Interviewer: The target is the archaeal ribonuclease VapC: MNRYIIDAYAWIEYLRGSEAGRRVKEVLEDERYKTYTCALTIAEVVSKVAREGRDPETAYDILTSNSEIIDVDHQLSLEAGLLHAEIRKRIKDFGLADAYVLASARRIDAKILTGDPHFKDFKEAIIIR

The starting minibinder is: MRLRPRGDATPEDERLAERAAEKVLRRPEEVTAEDILALIAYGDWRDASFFFFTNIPRDDRARRRELFKAAKRAARERRRRRR

Designer: All structures and binding effects here are predictions from modelled interfaces, not measurements.

Interviewer: What do the binder substitutions W45→F and F50→Y do?

Designer: Predicted affinity increases, making this the best design so far. Y50 keeps phenylalanine's contacts with target L15, T58 and I62, and its hydroxyl can now hydrogen-bond to L15's backbone. The smaller F45 loses a backbone hydrogen bond to target E29 but lies against K25 as well as E29. Either substitution could be responsible.

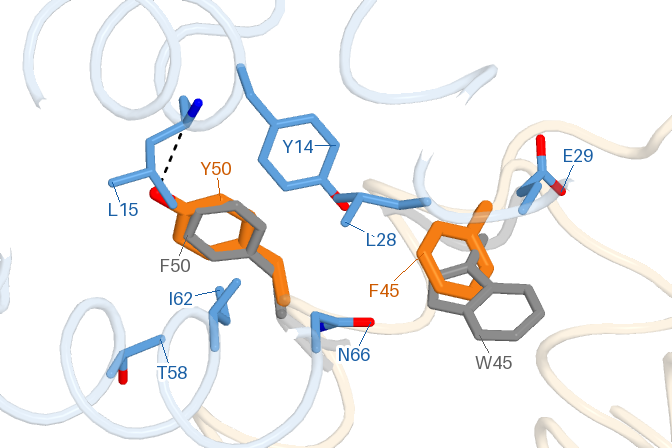
W45→F and F50→Y, with old side chains gray, new ones orange, and target residues including L15, E29 and I62 blue. Throughout, dashed lines are the polar contacts of just the one model drawn; the text counts only contacts that most of the models share.

Interviewer: Building on that, what about R6→L and F53→V?

Designer: The variant is predicted to bind far worse, with no reliable placement on the target. R6 forms a salt bridge with target E29, and F53 covers target D61, I62 and S65. Leucine has no charge, and valine probably covers too little.

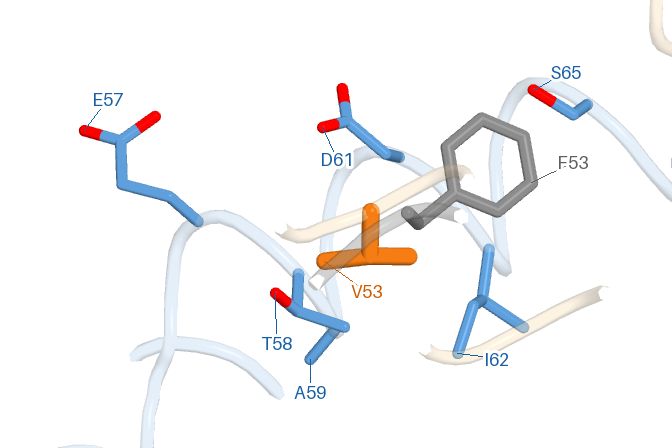
F53→V overlaid on the earlier pose, near target D61, I62 and S65.

Interviewer: And I36→V with R79→L?

Designer: They are predicted to weaken binding. Position 36, in binder helix 2, makes no lasting contact either way. In helix 4, leucine cannot replace R79's hydrogen bond to the backbone of target E29, which may contribute.

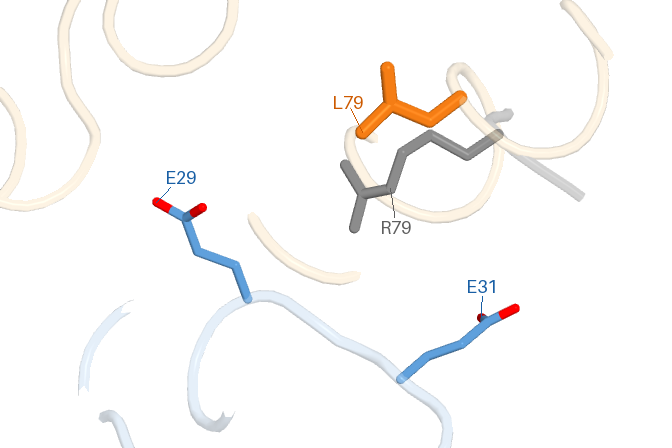
R79→L near target E29 and E31.

Interviewer: How do R58→F and R80→Y fare?

Designer: Predicted affinity drops sharply, and the binding position becomes uncertain. R58, in a binder loop, pairs with target D55 and D61 and hydrogen-bonds to T58, chemistry that phenylalanine lacks. R80 only grazes target E31, so I suspect position 58 more.

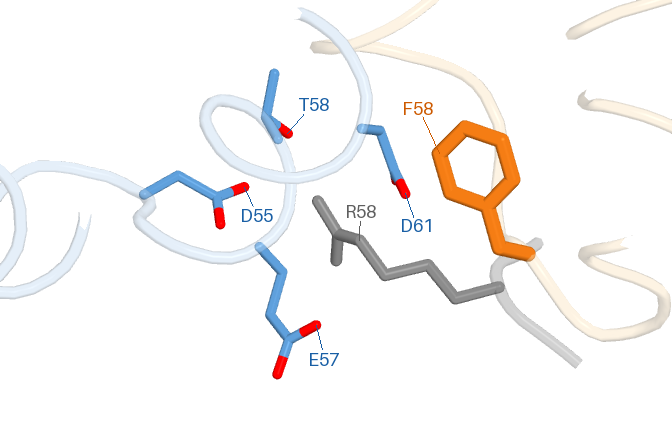
R58→F overlaid on the earlier pose, among target D55, E57, T58 and D61.

Interviewer: What happens with K69→R and K72→R?

Designer: This variant is predicted to bind better and becomes the best design so far. K69 simply rests against target S65, whereas R69 also hydrogen-bonds to the backbone of target T64 and S67 and forms a salt bridge with E68. R72 retains lysine's hydrogen bonds to target N66 and the L28 backbone, and also settles against N66. Arginine's longer reach and broad, donor-rich tip plausibly suit these sites.

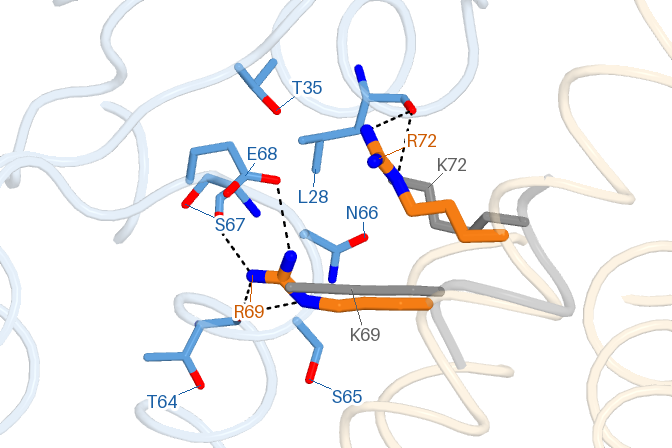
K69→R and K72→R beside target L28, T64, S65, N66, S67 and E68.

Interviewer: What about F52→L and T54→S in helix 3?

Designer: They are predicted to weaken binding greatly. Position 52 stays off the interface and position 54 just brushes target T58, before and after, so their contacts don't explain it. Binder F45 loses contact with target K25, L28 and N66, hinting at an indirect shift.

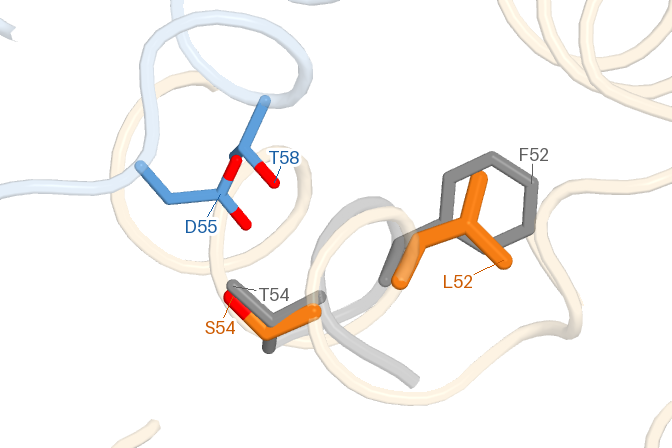
F52→L and T54→S, with target D55 and T58.

Interviewer: And R64→N with R83→Y?

Designer: Predicted affinity decreases steeply, and no dependable complex emerges. R64 forms a salt bridge with target D61, which short, neutral asparagine cannot do. The binder's terminal R83 has no stable contact to lose, making R64 the likelier cause.

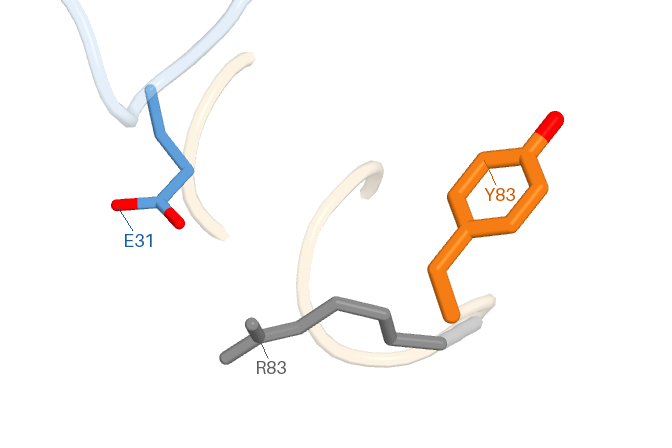
R83→Y overlaid on the earlier pose, near target E31.

Interviewer: What do Y50→L and R69→M give?

Designer: A variant predicted to bind much worse. Y50 lies against target L15, T58 and I62, hydrogen-bonding to R54 and the L15 backbone; leucine keeps only the I62 contact. M69 still touches target S65 but loses arginine's hydrogen bonds and salt bridge. Hydrophobic contact alone seems insufficient at one or both sites.

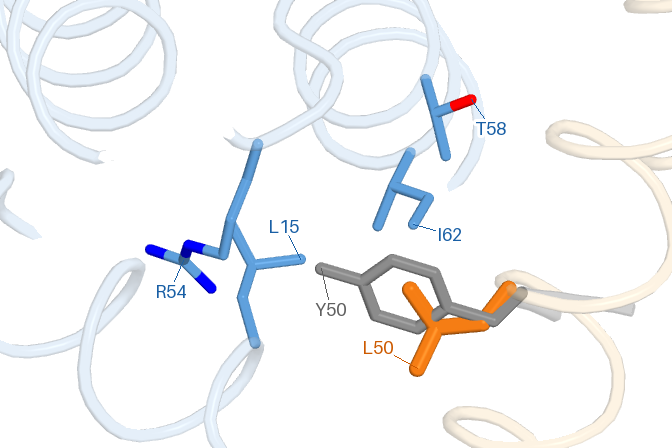
Y50→L beside target L15, R54, T58 and I62.

Interviewer: How about R6→N and R46→I?

Designer: There is a large decrease in predicted affinity. N6 loses the salt bridge with target E29. R46, in helix 3, hydrogen-bonds to the backbone of target Y14 and L15, while isoleucine, lacking side-chain donors, merely leans on Y14 and I62. Both losses may matter.

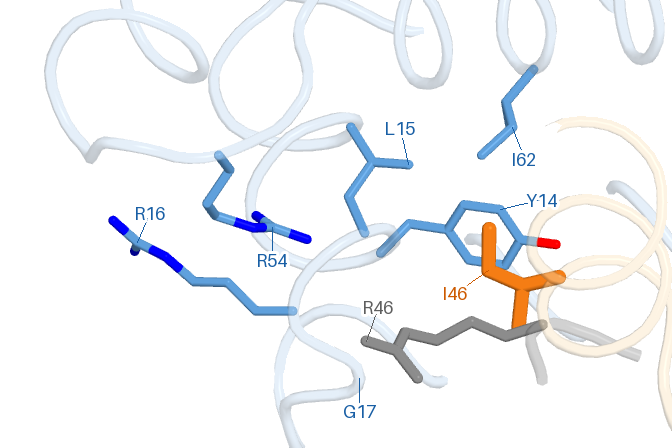
R46→I near target Y14, L15, G17 and I62.

Interviewer: And I56→V with R80→A?

Designer: These are predicted to strengthen binding, and both enter the best design so far. Loop position 56 stays clear of the target. A80 touches target E31 as arginine does, and binder R83 gains a salt bridge to E31. Perhaps alanine makes room, though V56 could also contribute.

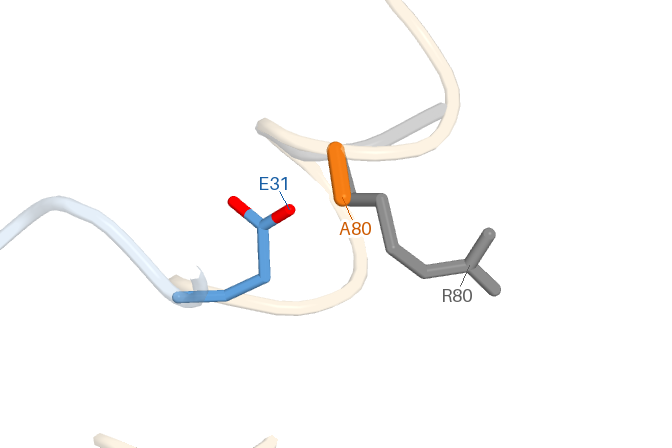
R80→A beside target E31.

Interviewer: What follows from R65→L and R69→Q?

Designer: Predicted affinity decreases. L65 preserves arginine's contacts with target T64 and S65. Q69 still hydrogen-bonds to the target's T64 backbone but loses the bond to S67 and the salt bridge with E68, suggesting that length and charge matter there.

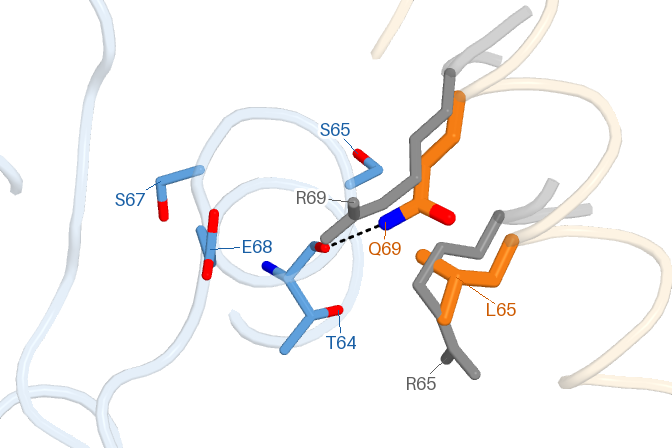
R65→L and R69→Q near target T64, S65, S67 and E68.

Interviewer: What about R58→F together with R61→E?

Designer: The variant is predicted to bind far worse and has no trustworthy pose. R61 normally pairs with target E57 and D61 and rests against Y60. The substitutions remove R58's positive charge and reverse R61's, probably causing repulsion from this acidic patch.

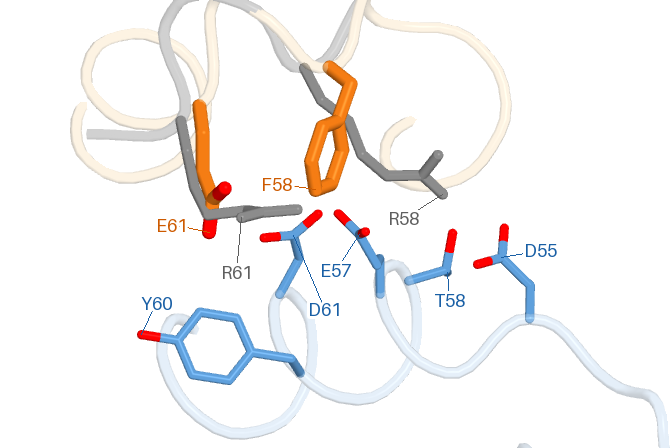
R58→F and R61→E overlaid on the earlier pose, facing target D55, E57, Y60 and D61.

Interviewer: And R58→V with R72→P?

Designer: They are predicted to weaken binding severely, leaving the placement unresolved. Valine cannot make R58's salt bridges. Proline gives up R72's hydrogen bonds to target L28 and N66 and may distort helix 4.

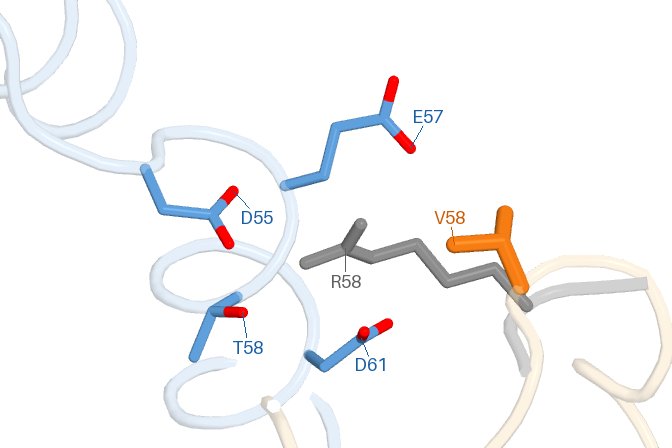
R58→V overlaid on the earlier pose, near target D55, E57, T58 and D61.

Interviewer: How do R65→K and R79→A compare?

Designer: Predicted affinity falls a long way, which their own contacts hardly explain. K65 still meets target T64 and S65, and A79 loses only a glancing touch on target E29. Elsewhere, binder F45 leaves target K25 and L28, so the effect may be indirect.

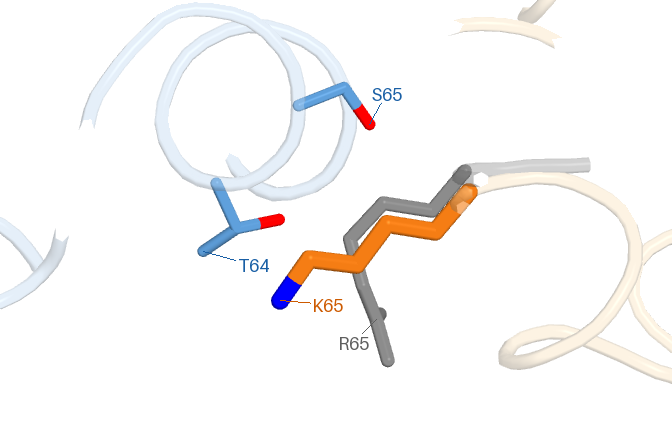
R65→K beside target T64 and S65.

Interviewer: What do R46→K and R69→M do?

Designer: The variant is predicted to bind worse. K46 stays against target Y14 and hydrogen-bonds to it through its own backbone, but arginine's bonds to the Y14 and L15 backbone disappear. M69 again lacks the polar links to target T64, S67 and E68, so lysine's share is unclear.

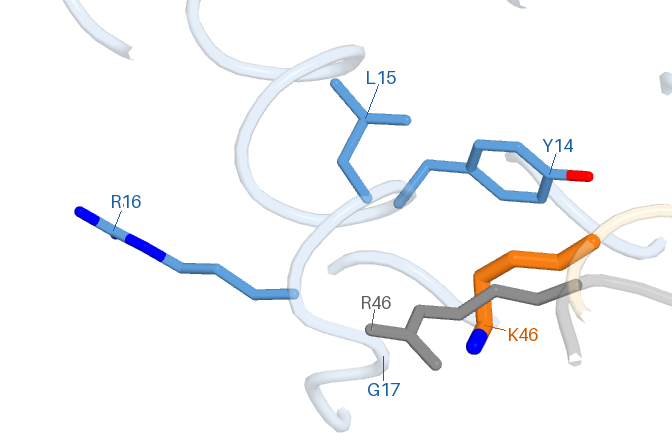
R46→K near target Y14, L15 and G17.

Interviewer: And F45→G with R58→A?

Designer: Predicted affinity decreases drastically, without a credible bound arrangement. Glycine removes the ring lying against target K25, L28, E29 and N66 and may loosen helix 3. Alanine strips away R58's salt bridges. Either might suffice.

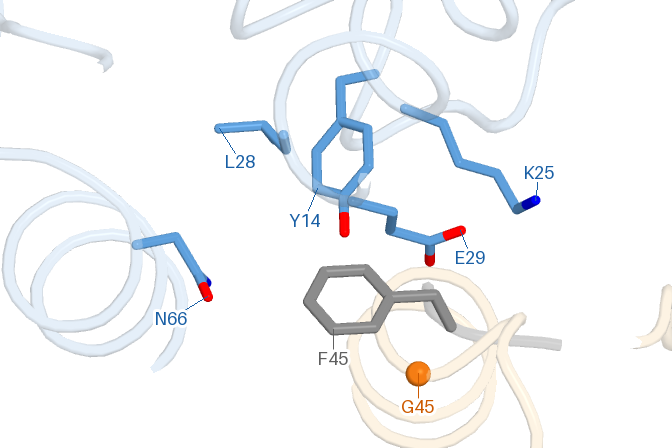
F45→G beside target K25, L28, E29 and N66.

Interviewer: What about F45→L and E77→R?

Designer: The pair is predicted to strengthen binding, giving a new best design so far. L45 lets go of target K25, keeps L28, E29 and N66, and gains a backbone hydrogen bond to E29, so an aromatic ring seems unnecessary. Position 77 makes no persistent contact either way, though its new positive charge might complement the target's acidic surface.

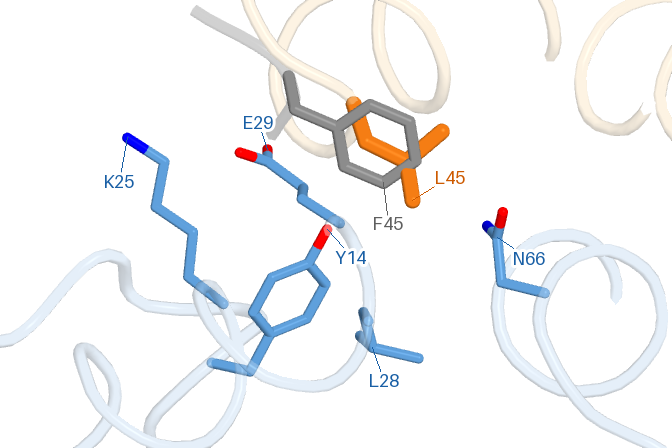
F45→L among target Y14, K25, L28, E29 and N66.

Interviewer: How do S49→Q and R61→W fare?

Designer: The variant is predicted to bind much worse, and its pose is uncertain. Small S49 sits against target I62 and hydrogen-bonds to N66, where glutamine may be too large. Tryptophan cannot reproduce R61's salt bridges to target E57 and D61.

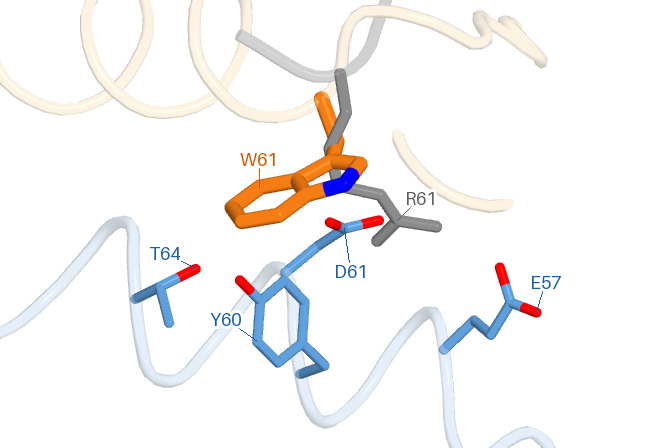
R61→W overlaid on the earlier pose, near target E57, Y60 and D61.

Interviewer: And R46→Y with R61→N?

Designer: Predicted affinity decreases. Y46 trades arginine's hydrogen bonds to target Y14 for bonds to E29 and the G17 backbone, keeping the one to L15. N61 loses hold of the target, although binder R65 picks up a salt bridge to target D61. Losing R61 is the likelier cost.

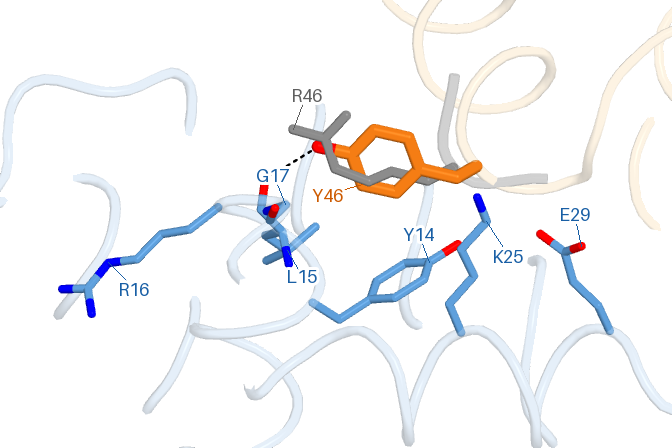
R46→Y near target Y14, L15, G17, K25 and E29.

Interviewer: Which design comes out best overall?

Designer: The one carrying W45→L, F50→Y, I56→V, K69→R, K72→R, E77→R and R80→A. It has a confidently modelled interface and is predicted to bind far better than the start: MRLRPRGDATPEDERLAERAAEKVLRRPEEVTAEDILALIAYGDLRDASYFFFTNVPRDDRARRRELFRAARRAARRRRARRR

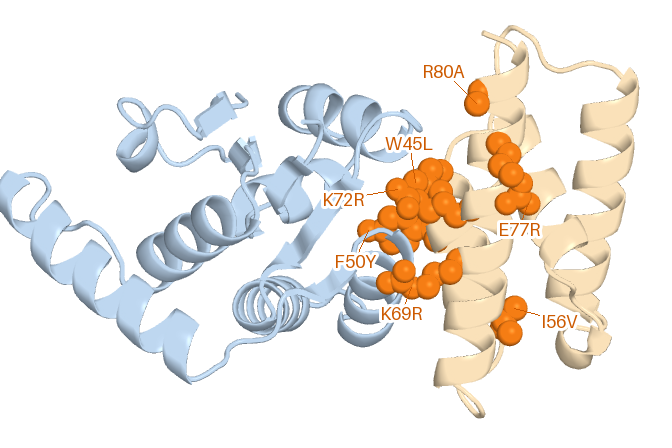
The final complex, target pale blue and binder pale orange, with side chains that differ from the start as orange spheres.

Interviewer: What does this target want from a binder?

Designer: The predictions favor a hydrophobic helix 3 face flanked by arginines, though paired substitutions leave individual credit uncertain. On that face they favor leucine at 45 against target L28 and N66, small serine at 49, tyrosine at 50 to cover target I62 and hydrogen-bond to L15, and phenylalanine at 53.

Binder R58, R61 and R64 complement the acidic patch of target D55, E57 and D61. Binder R46, R69, R72 and R76 hydrogen-bond to exposed target backbone, with R69 also reaching target E68. Alanine suffices at 80, near target E31.

The predictions disfavor neutral or acidic replacements facing the acidic patch, nonpolar side chains at 46 or 69, and probably glycine or proline in the contacting helices. Even conservative substitutions with little target contact, such as the pair at 52 and 54, can sharply reduce predicted affinity.